A phenylalanine on a strand of the target sits in the middle of this site, with aromatic neighbors on one side and a greasy loop and helix on the other. The target is a Lep d 7-like (mite allergen-like) protein from Centruroides, possibly just one domain of it, and the binder is a 65-residue helical miniprotein.

Target sequence: MKTIIAIFTLFHLAISQNVSLLLQSSSVQIGNGNEFIDKLLTVTKLAYGHQLDPHPLPDMGLNFEKRFILITYRGKAQLHDGVLSGLTSMHRDDDCTMQYNSDGFHVNVPLGLGVLHFDYTGTISFMNVGPAIKISGSVGYVSVEMEIEAKTGSEPELKEFRIIEMKGFDMKIRNRLLLNSVVKIISKMVFKLFNPQIKNIIEKEVRGMIAEKLKTLKLPM

Starting binder: NEEIEEKKEEIRELEKEIAALKEELAELKENGDDEGADRVEFEIFKLLPRYYQLVKEVEELEAEE

Modelled complex:
């Protein structure tokens, strides 16, 4: 079913329940889901503009290991003072899809972000000893699936916000005395732990900002 | 500072040893010698704790100056 058709169907249902209110209501009642979502993203960017670039990141702990027959070598990275830039690149990636059922309606939205850049300061230790480091890098593109649900008689809510793919992920570990070729020995192990954690952080932070602004928008209810 | 330079020299020696082992590891992997590659990788990992410790010690000493 095409998103435009689903939106018009819900518009007619709302009219049958409250003709005067529906005719006076928001752009969702007179437009398609794309316009509603684009407005949601715009108000989110305006409201959080100073916090979106740079965006502070929570502290992160990474525990990695390499097992050999006689011994397991363990390393740890403790990261702080993280920042992320590029969240203002958030946009609708394709047409919304809208589904109606007896309990209400759902809007499924593909979102994109990128490029994103990140920086952390911290320490890296191997068998409990190690120097200060910086971690920096980028994500070329982030693909998100978002679901908004509006049950009959209830406030709209963000039901799902999930990163489905991160492309062009690059990460570097730096210290002025560490030789890069030696750092590369552990970089893959660190990357495997850092990647899912930064993914979850981005997902949680962006989800929270959008969910908050969703409460401020009028839907066809 | 003589202590700093002694530690930096040890860092350089460890870097040379690790580089040589990495070259050996690459050749063993290219030849499909998995047992030899695992042994050489173990030798590299044995050097990492001392290497990281020395870097930290030099940074601490240089910060005191």

The structures and binding outcomes here are all predictions, with no affinity measurements behind them.

That phenylalanine is the target's Phe126, and the binder lays its second helix across it, from the target's Lys66, Phe68 and Tyr73 to Pro131 and Arg176. The binder's first helix meets the target around Leu179 and Ser181. Mutations are always in the binder, the partners they touch are the target's, and each step is judged against the parent sequence, the best design so far.

We begin with Glu15Asp on the first helix, where the glutamate rests against Leu179. The mutation is predicted to boost binding and enters the parent sequence. Asp15 keeps Leu179 and adds a hydrogen bond to the Ser181 backbone, while nearby hydrophobic contacts reshuffle. Ser181 lies at the start of a target helix, where free backbone amides welcome a carboxylate, and the shorter side chain probably positions it better.

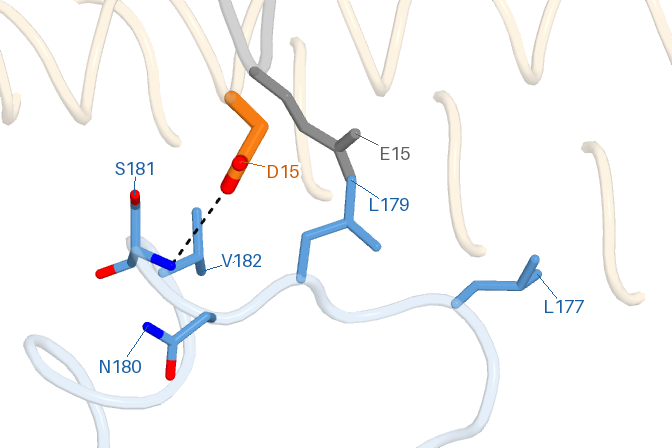
Glu15Asp near Leu179, Ser181 and Val182, with the old side chain gray, the new one orange and target residues blue. These views use one predicted model apiece and draw its polar contacts as dashes; the text counts only contacts that most of the models share.

Phe45Met, on the second helix, replaces a ring lying among Lys66, Phe68, Tyr73, Phe126 and Met189. Predicted affinity decreases sharply, so phenylalanine stays. Methionine reaches all the same partners, and only the distant contact of the binder's Glu59 with Pro131 goes, which does little to explain the drop.

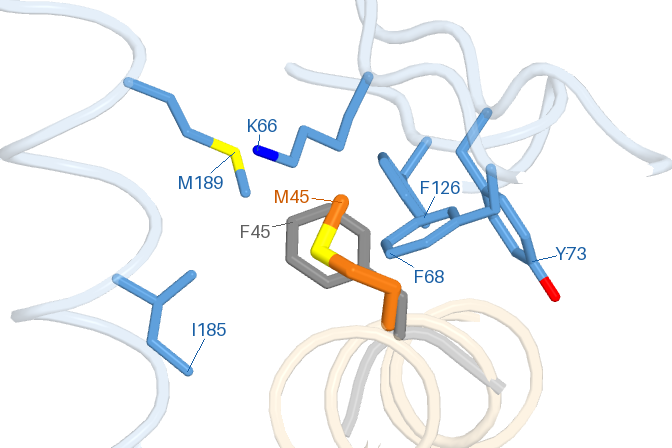
Phe45Met among Phe68, Tyr73, Phe126 and Met189.

Phe45Ala puts a methyl group in the same largely aromatic cluster. This is expected to hurt badly, and no reliable complex emerges. Alanine presumably leaves the hollow unfilled.

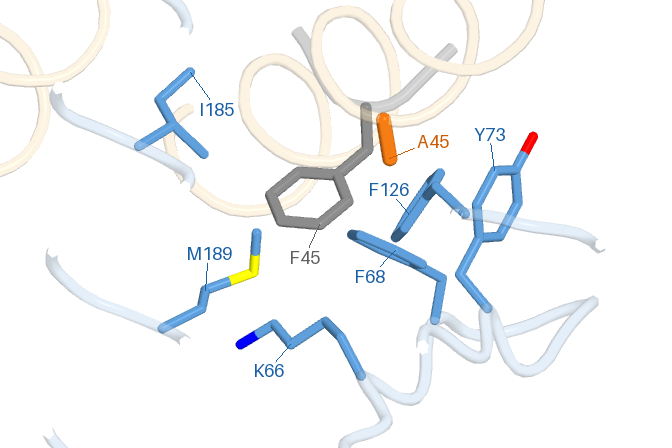
Phe45Ala with Phe68, Tyr73, Phe126 and Met189.

Farther along the helix, Glu59Asn changes a residue that touches Pro131 and hydrogen-bonds to Asn175. It is predicted to be strongly deleterious and is dropped. The binder's placement becomes uncertain, so we can only suspect that the lost charge, near the target's Arg176, matters.

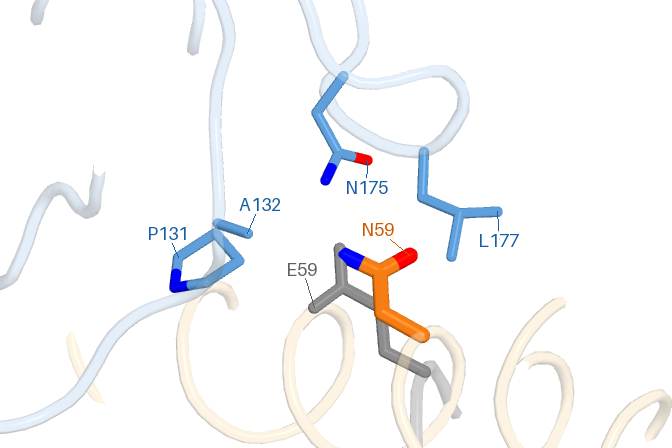
Glu59Asn beside Pro131 and Asn175.

Pro49Ala alters a mid-helix proline that contacts Tyr73 and Phe126. Predicted affinity increases greatly, and the parent sequence takes the alanine. Ala49 touches only Phe126, but the binder's Leu48 now reaches Ile186 and its Asp15 gains a hydrogen bond to the Val182 backbone, while its Lys22 lets go of Ser181. Proline lacks the amide hydrogen a helix needs, so a more regular helix that seats better is the likely explanation.

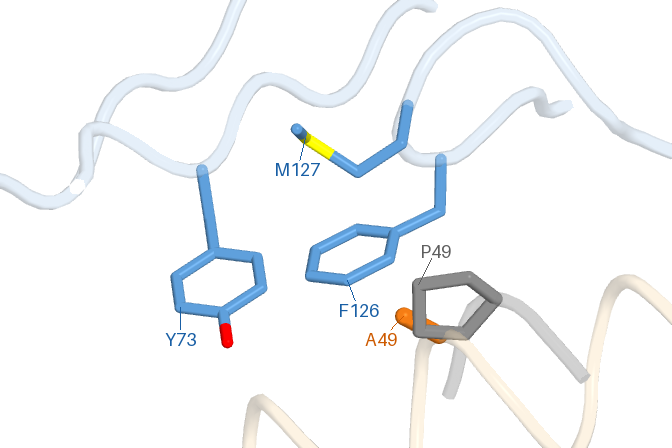
Pro49Ala next to Tyr73 and Phe126.

Asp38Tyr enlarges a residue that only grazes Phe68. The change is predicted to be neutral and is not kept. Tyrosine does lie against Phe68 and Ile69 and hydrogen-bonds to the Ile69 backbone, but contacts at this rim seem to be worth little.

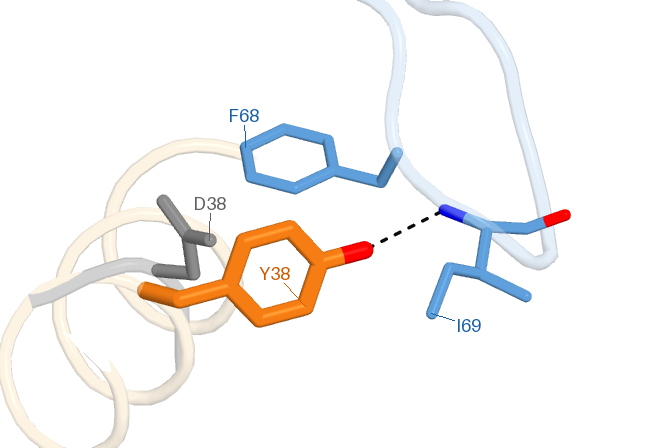
Asp38Tyr beside Phe68 and Ile69.

Next comes Asp15Leu/Tyr52Trp. The aspartate bonds to the backbone of Ser181 and Val182, and the tyrosine nestles among Ser125, Phe126, Gly130, Pro131, Leu178 and Ile186. Together the mutations are predicted to diminish binding severely, leaving no trustworthy model. Leucine's side chain cannot accept hydrogen bonds and tryptophan may crowd the pocket, but the blame cannot be divided.

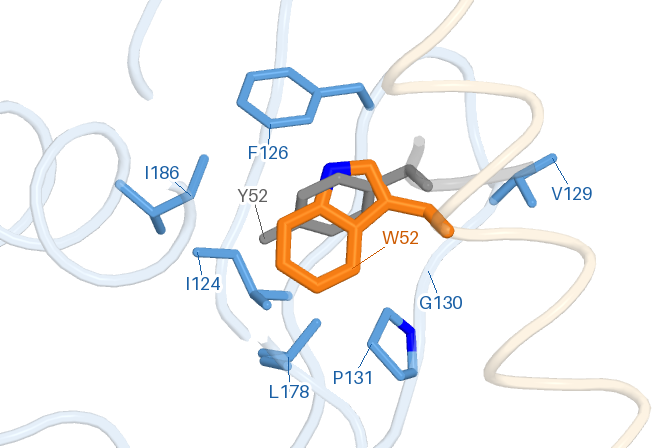
Tyr52Trp among Phe126, Pro131, Leu178 and Ile186.

Lys46Glu reverses a charge that barely reaches Tyr73. Predicted affinity is about unchanged, and lysine remains. Glutamate is just as detached, as suits an exposed position. Elsewhere, the binder's Leu48 loses Ile186 and its Glu59 loses Asn175, at no evident cost.

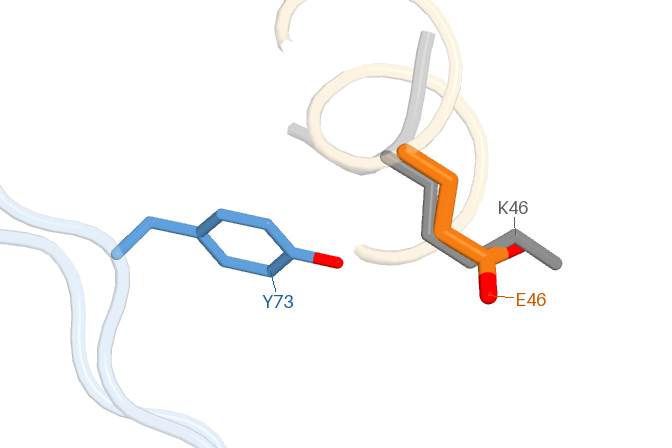
Lys46Glu near Tyr73.

Glu59Asp shortens the acid that meets Pro131 and Asn175. This is expected neither to help nor to hurt, so the parent sequence stands. Aspartate trades both contacts for a salt bridge with Arg176. Since the similarly sized asparagine fares so poorly, albeit in an earlier background, charge seems to count more than length here.

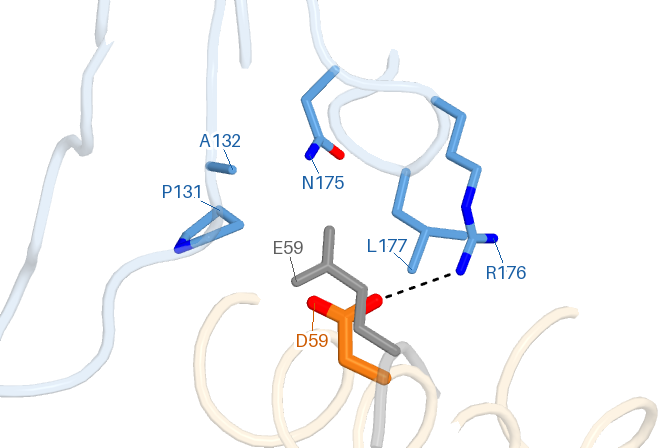
Glu59Asp with Pro131, Asn175 and Arg176.

Leu48Val/Gln53Val changes a leucine wedged against Phe126, Val182 and Ile186, and a glutamine that skims Val129. Predicted affinity decreases, and both are set aside. Val48 retains only Phe126, while Val53 remains marginal. Lost reach at 48 is a plausible cause, though valine is also a poor helix former and neither mutation is tested alone.

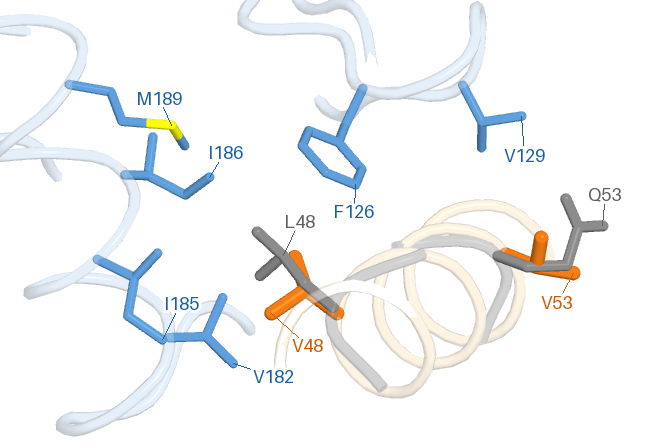
Leu48Val/Gln53Val with Phe126, Val129, Val182 and Ile186.

In Phe42Gln/Ile44Met, the old ring covers Phe68, Ile71 and Tyr73, and the isoleucine hardly meets Ile185. The pair is predicted to be neutral and is left behind. Gln42 holds only Phe68, while Met44 settles on Ile185 and the binder's Ile18 and Lys22 lose contacts. Gains may offset losses, or the ring may simply be dispensable.

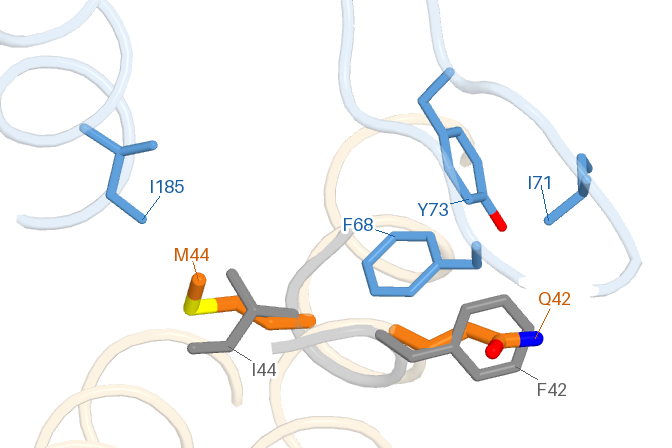
Phe42Gln/Ile44Met with Phe68, Ile71, Tyr73 and Ile185.

Asp15Tyr swaps the carboxylate held by Ser181 and Val182 for an aromatic ring. It is expected to hurt greatly, and the binder finds no dependable position. Tyrosine is probably too bulky for the niche and cannot copy the acid's bonding.

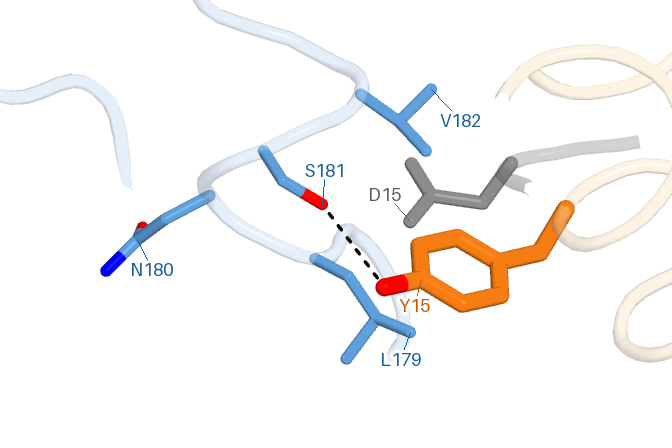
Asp15Tyr by Leu179, Ser181 and Val182.

Asp15Ser offers a hydroxyl to that same stretch of backbone. This is predicted to diminish binding, and aspartate is retained. Serine still touches Leu179 and hydrogen-bonds to Ser181, but the bond to Val182 is gone, as is the contact of the binder's Ile18 with Ser181. A small polar group appears to do only part of the job.

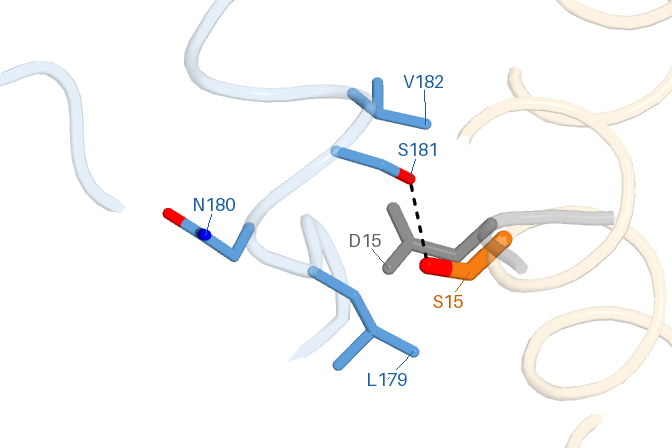
Asp15Ser by Leu179, Ser181 and Val182.

Lys22Ala/Phe42His alters the lysine leaning on Ile185 and the ring over Phe68, Ile71 and Tyr73. Predicted affinity holds about level, and neither is adopted. Ala22 makes no lasting contact, whereas histidine keeps the phenylalanine's partners. Both positions look tolerant.

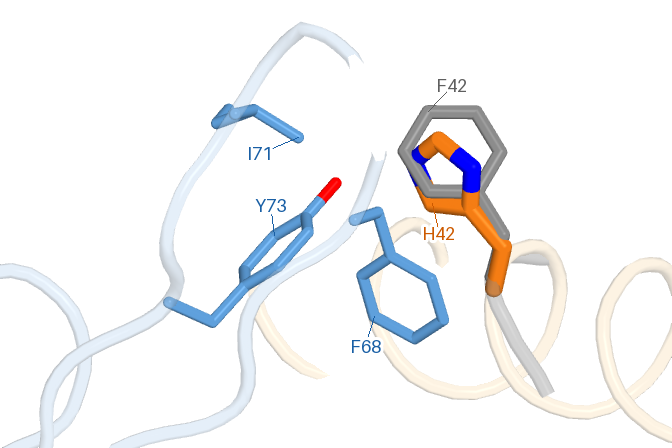
Phe42His against Phe68, Ile71 and Tyr73.

Ala19Ile adds bulk where the alanine just brushes Ser181. It is predicted to be deleterious, so alanine stays. Isoleucine presses on Ser181, the binder's Asp15 rearranges its bonding there, and its Ile11 and Arg12 lose Leu179. The larger side chain may lever the first helix away.

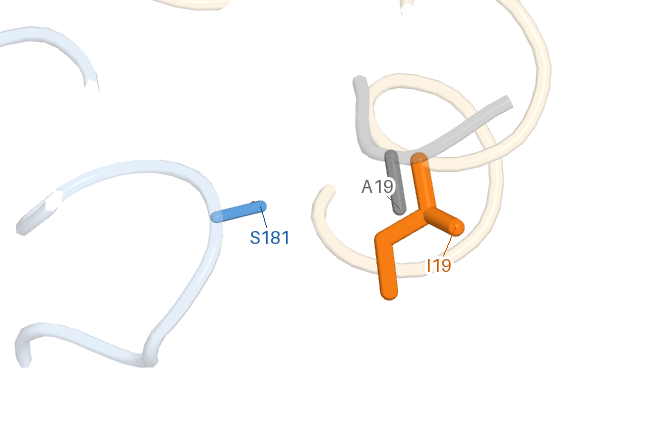
Ala19Ile beside Ser181.

Phe45Met/Tyr52Phe changes the ring in the Phe68 and Tyr73 cluster and removes the hydroxyl from the ring between Phe126 and Pro131. Predicted affinity increases, and both mutations join the parent sequence. Met45 keeps its hydrophobic partners but not Lys66, and Phe52 adds Ile124 and Val129, although the binder's Leu48 loses Ile186. A purely nonpolar ring may sit better in this greasy pocket. Still, Tyr52Phe is never tested alone, and Phe45Met was predicted to be very costly with Pro49 and Tyr52 present, so methionine's effect may depend on its neighbors.

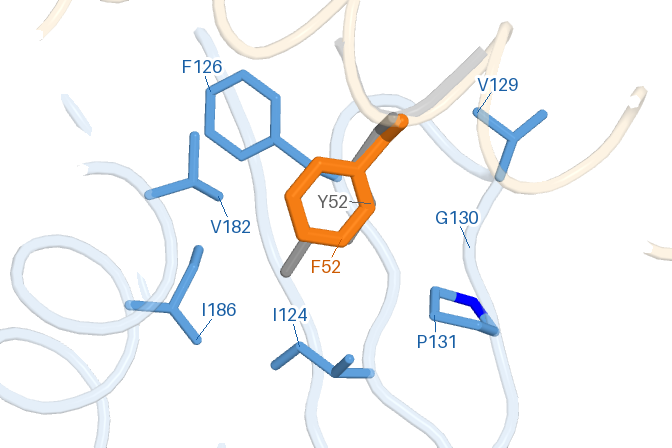
Tyr52Phe among Ile124, Phe126, Val129, Pro131 and Ile186.

Asp15Arg puts a long cation in place of the acid bonded to Ser181 and Val182. It is predicted to diminish binding drastically and yields no credible complex. Arginine donates hydrogen bonds where the target seems to need an acceptor, and its positive charge is a poor match for the start of a helix.

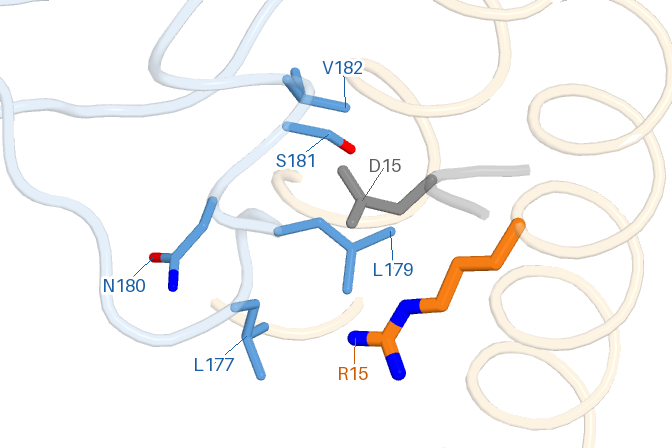
Asp15Arg by Leu179, Ser181 and Val182.

Ala20Val/Asp38Tyr combines a position with no stable target contact and the aspartate at the fringe of Phe68. The result is predicted to be neutral, and the parent sequence is unchanged. Val20 stays clear of the target, and Tyr38 again engages Phe68 and Ile69 without apparent benefit.

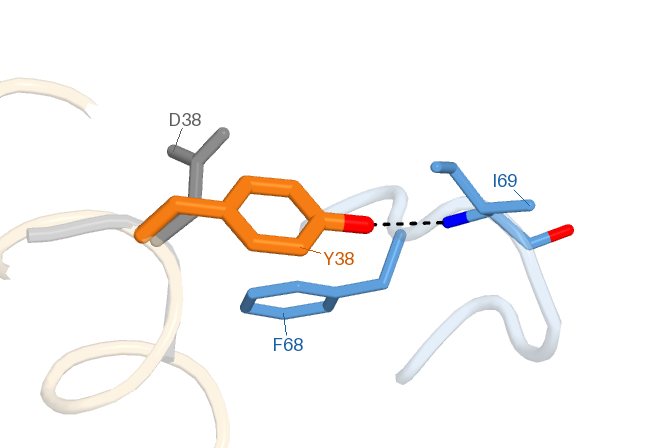
Asp38Tyr against Phe68 and Ile69.

The best design overall is Glu15Asp/Phe45Met/Pro49Ala/Tyr52Phe, with a confidently modelled interface and much higher predicted affinity than the starting binder.

Final binder: NEEIEEKKEEIRELDKEIAALKEELAELKENGDDEGADRVEFEIMKLLARYFQLVKEVEELEAEE

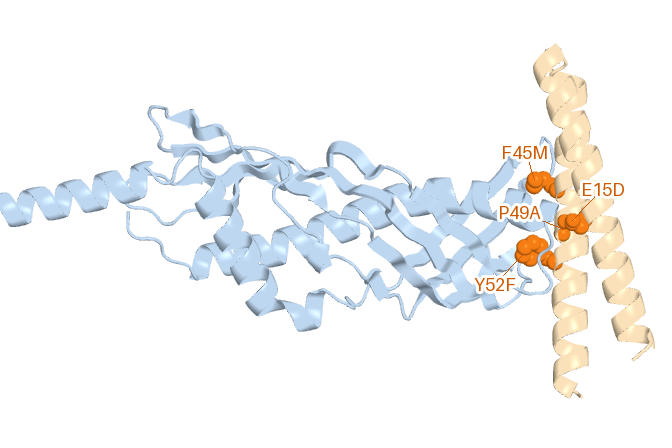
The final complex, with the target pale blue, the binder pale orange and the side chains that differ from the start as orange spheres.

For this target, the predictions favor a proline-free second helix with a hydrophobic face around the target's Phe126. On the binder, that means a large nonpolar residue at 45 (phenylalanine or, in a suitable background, methionine), leucine at 48, alanine at 49 and an aromatic ring at 52, phenylalanine in the best design. They also favor aspartate at 15 to meet the backbone of the target's Ser181 and Val182, a small neighbor at 19, and an acid at 59. The binder's Glu41 and Glu62 form salt bridges with the target's Lys66 and Arg176, and its Tyr51 bonds to the target's loop backbone, though none of these is tested. Binder positions 20, 22, 38, 42, 44 and 46 appear forgiving. The predictions argue against bulk or positive charge at 15, bulk at 19, a tiny side chain at 45 and asparagine at 59, and, less certainly, against valine at 48 and tryptophan at 52.